Q: An arginine on a strand of rat profilin-3 sits in this binding site, along with nearby loops and a helix. The binder is a helical miniprotein of 75 residues.

Target: MGDWKGYISAVLRDQRIDDVAIVGHSDNRCVWASRPGGLLAAISPQEVGVLTGPDRHTFLQTGLSVAGRRCCVIRDYLLAEGDGVLDARTKGLDGRAICVGHTPRALLVLMGRRGVHGGILNKTVHDLIGGLREQCS

Starting binder: MSEEDREFLRRFEELVEMYRRAGNEETARYLERNLEDLRRKLRLAEEGKLSEELQELVLDFKKDMFDEFDRKIRQ

Structure prediction before any mutation:
Amino acid sequence: MGDWKGYISAVLRDQRIDDVAIVGHSDNRCVWASRPGGLLAAISPQEVGVLTGPDRHTFLQTGLSVAGRRCCVIRDYLLAEGDGVLDARTKGLDGRAICVGHTPRALLVLMGRRGVHGGILNKTVHDLIGGLREQCS
Amino acid sequence: MSEEDREFLRRFEELVEMYRRAGNEETARYLERNLEDLRRKLRLAEEGKLSEELQELVLDFKKDMFDEFDRKIRQ
Repeated sequence: MGDWKGYISAVLRDQRIDDVAIVGHSDNRCVWASRPGGLLAAISPQEVGVLTGPDRHTFLQTGLSVAGRRCCVIRDYLLAEGDGVLDARTKGLDGRAICVGHTPRALLVLMGRRGVHGGILNKTVHDLIGGLREQCS
Repeated sequence: MSEEDREFLRRFEELVEMYRRAGNEETARYLERNLEDLRRKLRLAEEGKLSEELQELVLDFKKDMFDEFDRKIRQ
């Protein structure tokens, strides 16, 4: 599992990011680490199954859940070579940007603060998973 | 498609080329894929196959994504 505490702290230095979670997707589909008291700690194995499953079409029409919150999927390239990112937004008036990055070992999930647009999270996740993948080459 | 959309597509194309000229081919390919995704979604919107709400979310997202990548390469 590794020590993710320092990693989470480093990610949260960006004041635009409200929450972060490291989530297993292969042999253990649970949250490995998250911000203490954060909402993303509630991500479930069932939600991970949908995020990483072979059906990439149903949730584009019906949405999906992250930590019990319904989300509209803006773009899905989570399992695509050369990308690895899914971008979403929680439904409702106070919608939050959600961004999920895929690495061979885990998902990186970020949630933005109120009023933060998803493009900021997208670039952050893109850069972070690029770095993580280089470490595991 | 609106003139605003066409201009944004041109700016996005320029951003891809900026990353390519800077030697960051990985990011250039990433942005190129995202440009193609935007083109596809604009086409769907023209065909009435993308809800008005989702169209706004997509456009807001792509503009914000563009701005963040553009800011970083110009630093």

How do they meet?

A: That arginine, target Arg75, hydrogen-bonds to Tyr30 and Asn34 on the binder's second helix and lies against Phe61 on its third. Every structure and binding outcome here is predicted from a modelled interface, not measured.

Q: Is the variant with Asp5→Met, Lys62→His and Phe69→His worse at binding than the start?

A: No, it is predicted to be better, and becomes the current lead. In the third helix, His62 removes a positive charge near target Arg75, plausibly easing repulsion, while His69 keeps target Lys123 but loses His126. Position 5, in the first helix, has no lasting contact either way. The swaps come together, so none gets sole credit.

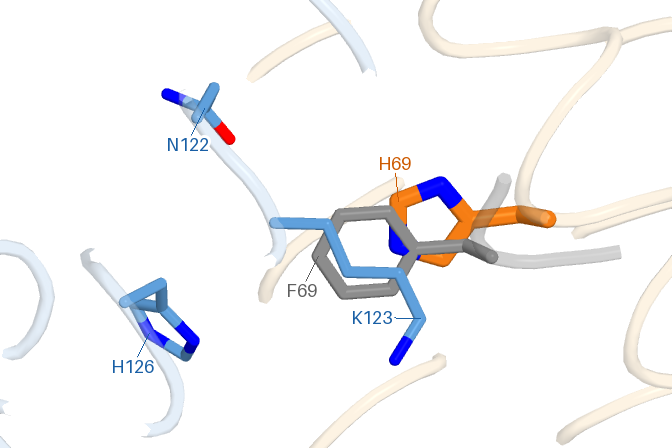
Phe69→His near target Asn122, Lys123 and His126, with the old side chain gray, the new one orange and target residues blue. In every panel, a dashed line is a polar contact in that particular model; the discussion ignores those that don't recur across predictions.

Q: Would Arg40→His with Leu54→Gln outcompete the current lead?

A: Plausibly not; they look evenly matched in the model, so the lead stands. Position 40, in the second helix, loses a faint touch on target Tyr77. Gln54, in the third, hydrogen-bonds to the backbone of target Leu60, but binder Lys41 loses its bond to target Ile74, perhaps cancelling the gain.

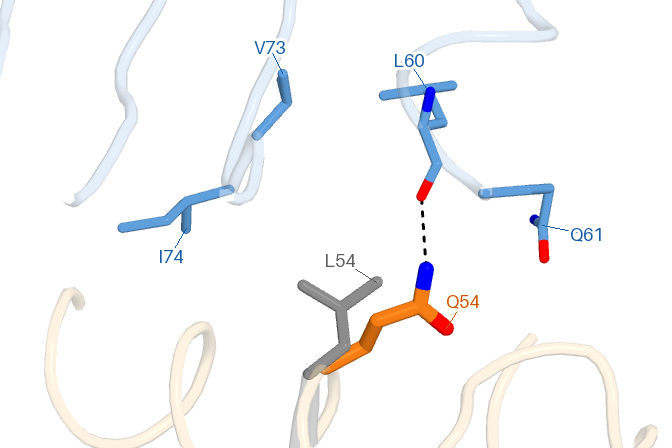
Leu54→Gln near target Leu60, Val73 and Ile74.

Q: What's the likely effect of Asp37→Val?

A: A predicted loss in binding, so Asp37 stays. Valine rests against target Arg75 and Tyr77 from the second helix, but cannot make aspartate's side-chain hydrogen bond to Tyr77. This spot seems to prefer a polar partner.

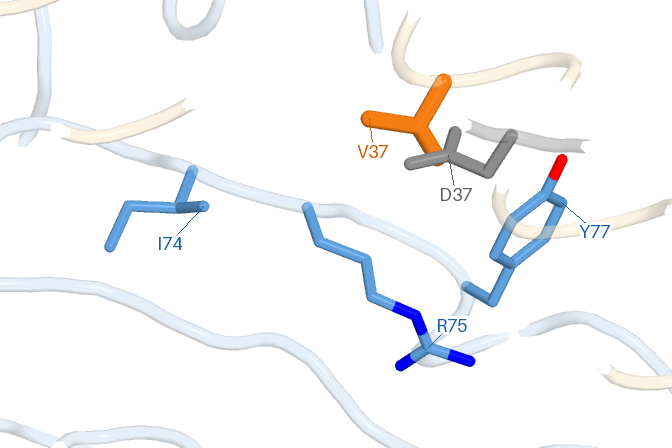
Asp37→Val near target Ile74, Arg75 and Tyr77.

Q: Is the variant with Arg33→Gly, Leu54→Phe and Met65→Leu worse than the current lead?

A: Yes, it is predicted to be far worse, and is dropped. Phe54 reaches target Cys72, but Leu65, in the third helix, only grazes target Asn122, where methionine packs. Arg33 merely brushes the target loop around Asp83, yet glycine may loosen the second helix, where Asp37 loses hold of target Tyr77.

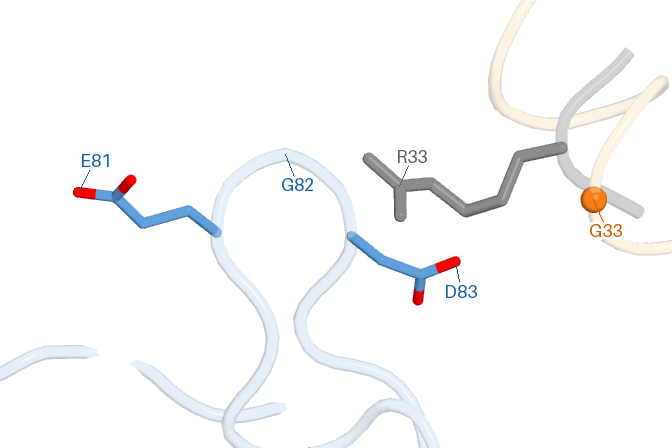
Arg33→Gly near target Glu81, Gly82 and Asp83.

Q: Would Met65→Pro with His69→Gln outcompete the current lead?

A: No, it is expected to lose by a wide margin. Pro65 meets target Gly119 instead of Asn122, and Gln69 lets go of target Lys123. Proline lacks the backbone hydrogen a helix needs, and distortion might explain why binder Tyr30 also loses target Asn122 and His126.

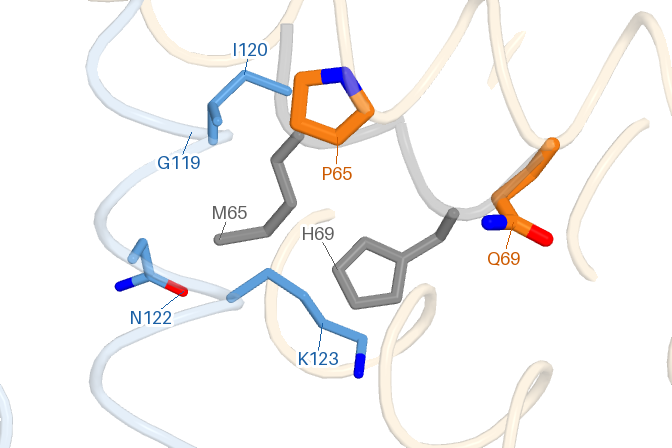
Met65→Pro and His69→Gln near target Gly119, Asn122 and Lys123.

Q: What's the likely effect of Tyr30→Thr, Asp64→Thr and Glu68→Trp?

A: Probably a loss in binding, though the prediction is uncertain; the lead stays. Thr30 gives up tyrosine's contacts with target Asp83, Asn122 and His126. In the third helix, Thr64 loses the hydrogen bonds to the backbone of target Gly119 and Ile120, while Trp68 lies against target Ile120 and Lys123, as glutamate does.

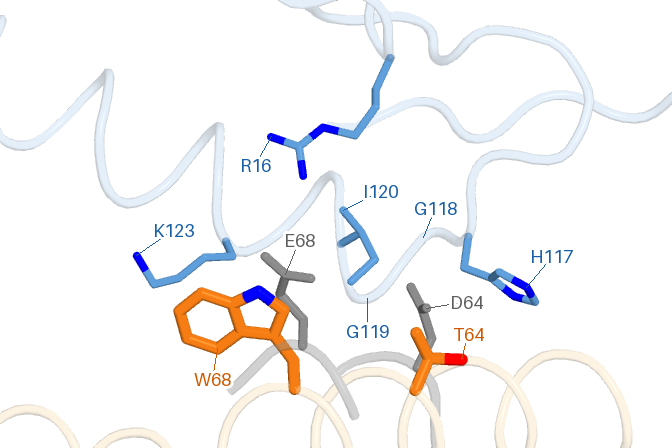
Asp64→Thr and Glu68→Trp near target His117, Gly119, Ile120 and Lys123.

Q: Is the variant with Arg40→Tyr and Asp64→Glu worse than the current lead?

A: No, it is predicted to bind better, and takes over as lead. Glu64 extends aspartate's backbone hydrogen bonds to cover target His117 through Ile120, where a loop enters a helix. Exposed backbone NH groups at such places suit a carboxylate. Tyr40 makes no lasting contact, so Glu64 seems the likelier cause, though it isn't isolated.

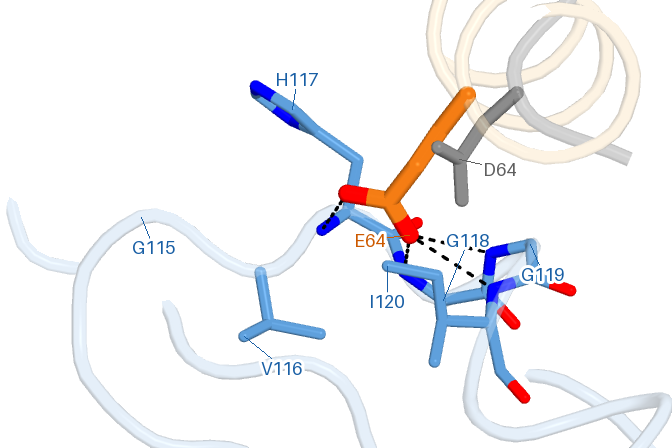
Asp64→Glu beside the target stretch from Gly115 to Ile120.

Q: Would Tyr30→Thr alone outcompete this lead?

A: No, it is predicted to lose heavily. Tyrosine hydrogen-bonds to target Asn122 and the Lys123 backbone, and leans on Lys123 and His126. Threonine is presumably too short to do this, but the variant can't be placed reliably on the target, so its contacts are unknown.

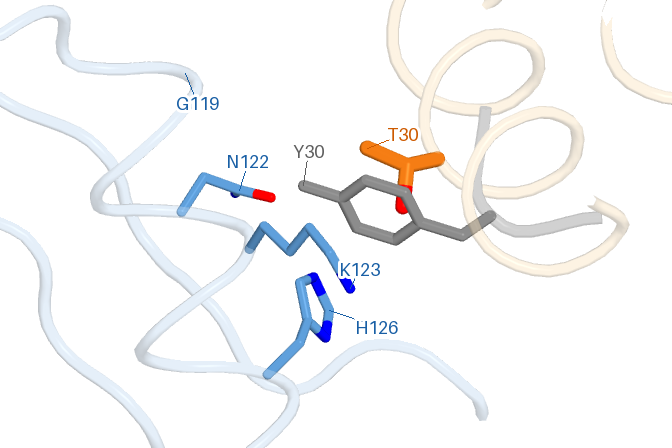
Tyr30→Thr near target Asn122, Lys123 and His126.

Q: What's the likely effect of Gln55→Glu, Asp60→Glu and Glu64→Asp?

A: No real change in predicted binding, so the lead is kept. Asp64 still hydrogen-bonds to target His117 but lacks glutamate's backbone bonds. Binder Glu60, a helical turn away, stays against His117 and adds a salt bridge to target Arg89, which may compensate. Position 55 remains out of steady contact.

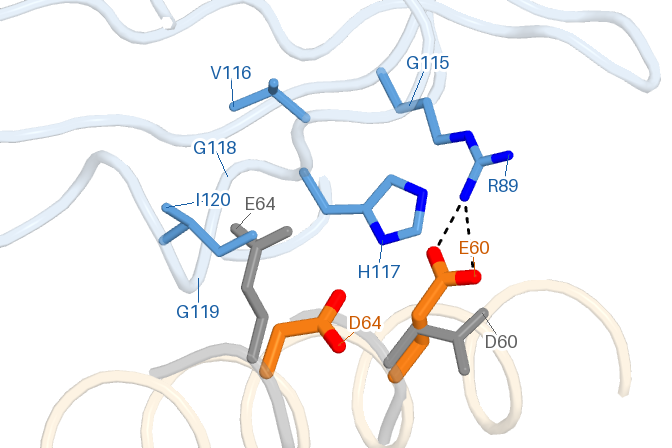
Glu64→Asp and Asp60→Glu near target Arg89, His117 and Ile120.

Q: Is the variant with Tyr30→Trp, Asp37→Glu and Met65→Ser worse than the current lead?

A: Yes, far worse by prediction, with no trustworthy arrangement to inspect. In the lead, Tyr30 grips the target helix, Asp37 bonds to target Arg75 and Tyr77, and Met65 covers target Gly119 and Asn122. Resizing them all may spoil the fit, but the blame can't be divided.

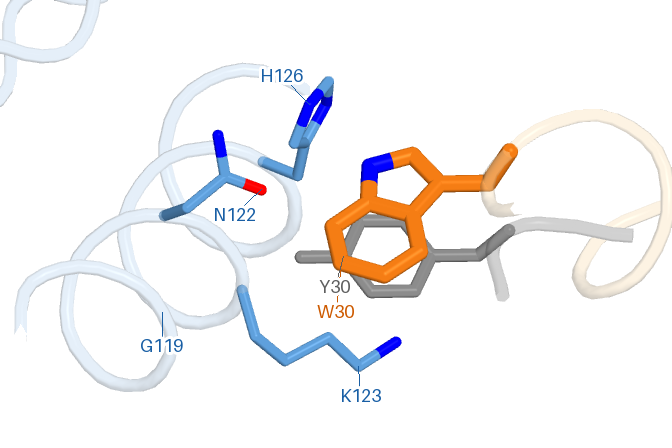
Tyr30→Trp near target Asn122, Lys123 and His126.

Q: Would Tyr30→His, Leu54→Ile and Glu64→Arg together outcompete the current lead?

A: Plausibly not; the prediction has them level, and the lead stays. His30 preserves the hydrogen bond to target Asn122 and the packing against Lys123 and His126, and Ile54 gains target Cys72. Arg64 bonds to target His117 but gives up the backbone network, so glutamate appears dispensable in this combination.

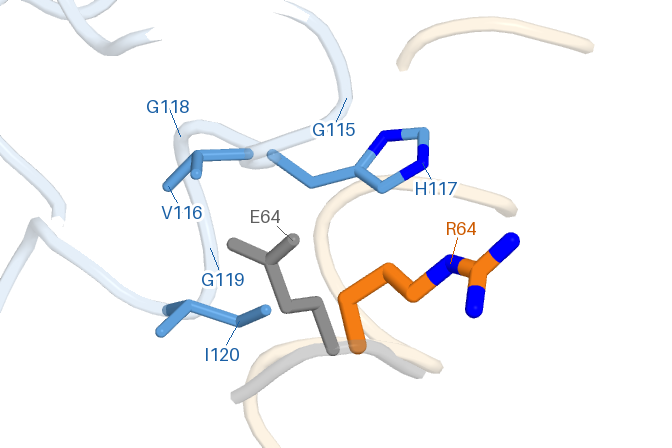
Glu64→Arg beside target Gly115 through Ile120.

Q: What's the likely effect of Tyr30→Ser?

A: A large predicted loss in binding, so Tyr30 remains. Serine holds none of tyrosine's contacts, and binder Asp37 also loses its bonds to target Arg75 and Tyr77. A hydroxyl apparently does little without a ring to carry it to the target helix.

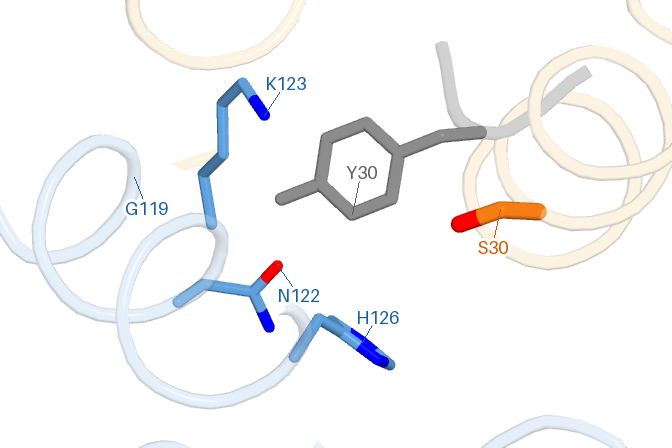
Tyr30→Ser near target Asn122, Lys123 and His126.

Q: Is the His69→Phe variant worse than the current lead?

A: Yes, restoring phenylalanine is predicted to weaken binding. Both rings touch target Lys123, so their own contacts don't explain it. Binder Tyr30 loses its hold on Lys123, however, which suggests an indirect cost.

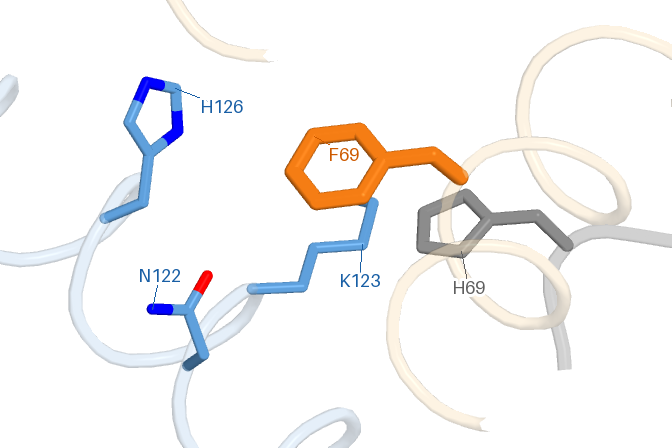
His69→Phe near target Asn122, Lys123 and His126.

Q: Would His69→Met outcompete the current lead?

A: Yes, plausibly, by a slight predicted margin, and it becomes the lead. Methionine lies against target Lys123 just as histidine does. A flexible chain may fit lysine's hydrocarbon stem more easily than a ring, but the contacts don't settle that.

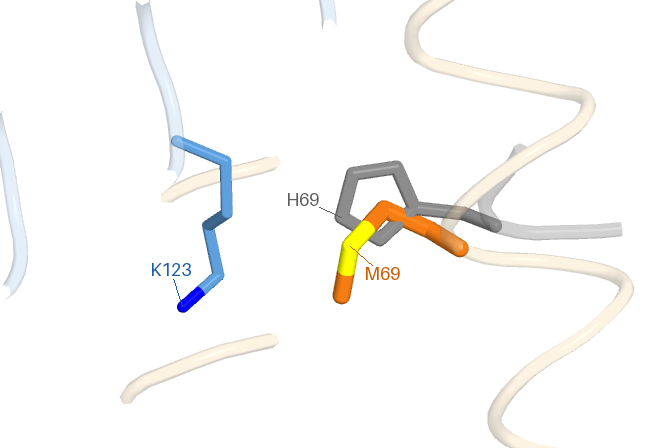
His69→Met beside target Lys123.

Q: What's the likely effect of Leu57→Tyr, Asp60→Asn and Phe61→Gln?

A: A large loss in computed binding, so these third-helix swaps are dropped. Phe61 spans target Arg75, Asp87, Gly118, Gly119 and Asn122, whereas glutamine only bonds to Asp87 and touches Gly118. Tyr57 trades target Cys72 for Arg89, His117 and Gly118, and Asn60 stays against His117. The new polar contacts seemingly can't replace the lost packing, though no swap is isolated.

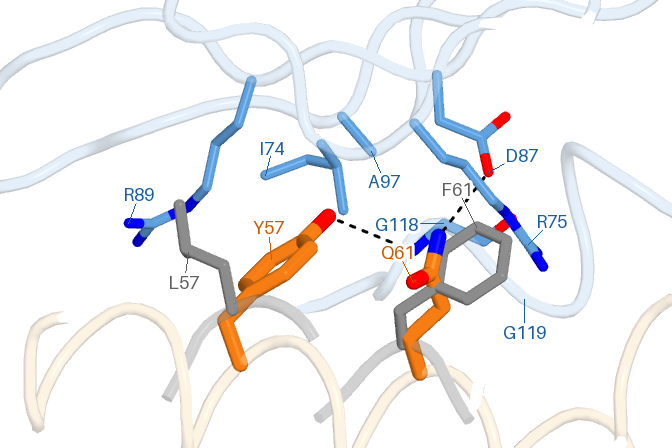
Phe61→Gln and Leu57→Tyr near target Ile74, Arg75, Asp87, Arg89 and Gly118.

Q: Which design is best overall?

A: The one carrying Asp5→Met, Arg40→Tyr, Lys62→His, Asp64→Glu and Phe69→Met. It is predicted to bind far better than the start, with a confidently modelled interface.

Final binder: MSEEMREFLRRFEELVEMYRRAGNEETARYLERNLEDLRYKLRLAEEGKLSEELQELVLDFHKEMFDEMDRKIRQ

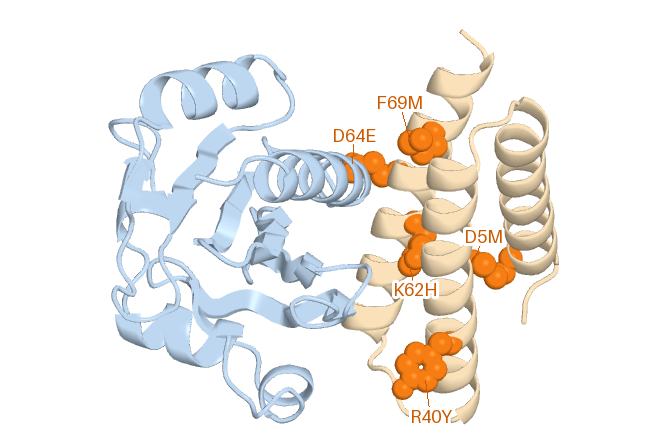
The final complex, with the target pale blue, the binder pale orange and side chains that differ from the start as orange spheres.

Q: What does this target want from a binder?

A: On the binder's second helix, the predictions favor a hydrogen-bonding ring at position 30, against target Asn122, Lys123 and His126. Tyrosine serves, and histidine is tolerated in one combination. They also favor aspartate at 37, facing target Arg75 and Tyr77.

On the third helix, where the evidence comes mostly from combined swaps, they favor hydrophobic packing from Leu57, Phe61 and Met65. Glutamate at 64 suits the target backbone from His117 to Ile120, although aspartate and arginine keep pace alongside other swaps. At 69, methionine edges out histidine, which beats phenylalanine.

They argue against small side chains at 30 and valine at 37 and, less directly, against glycine or proline within the contacting helices and a positive charge at 62, next to target Arg75.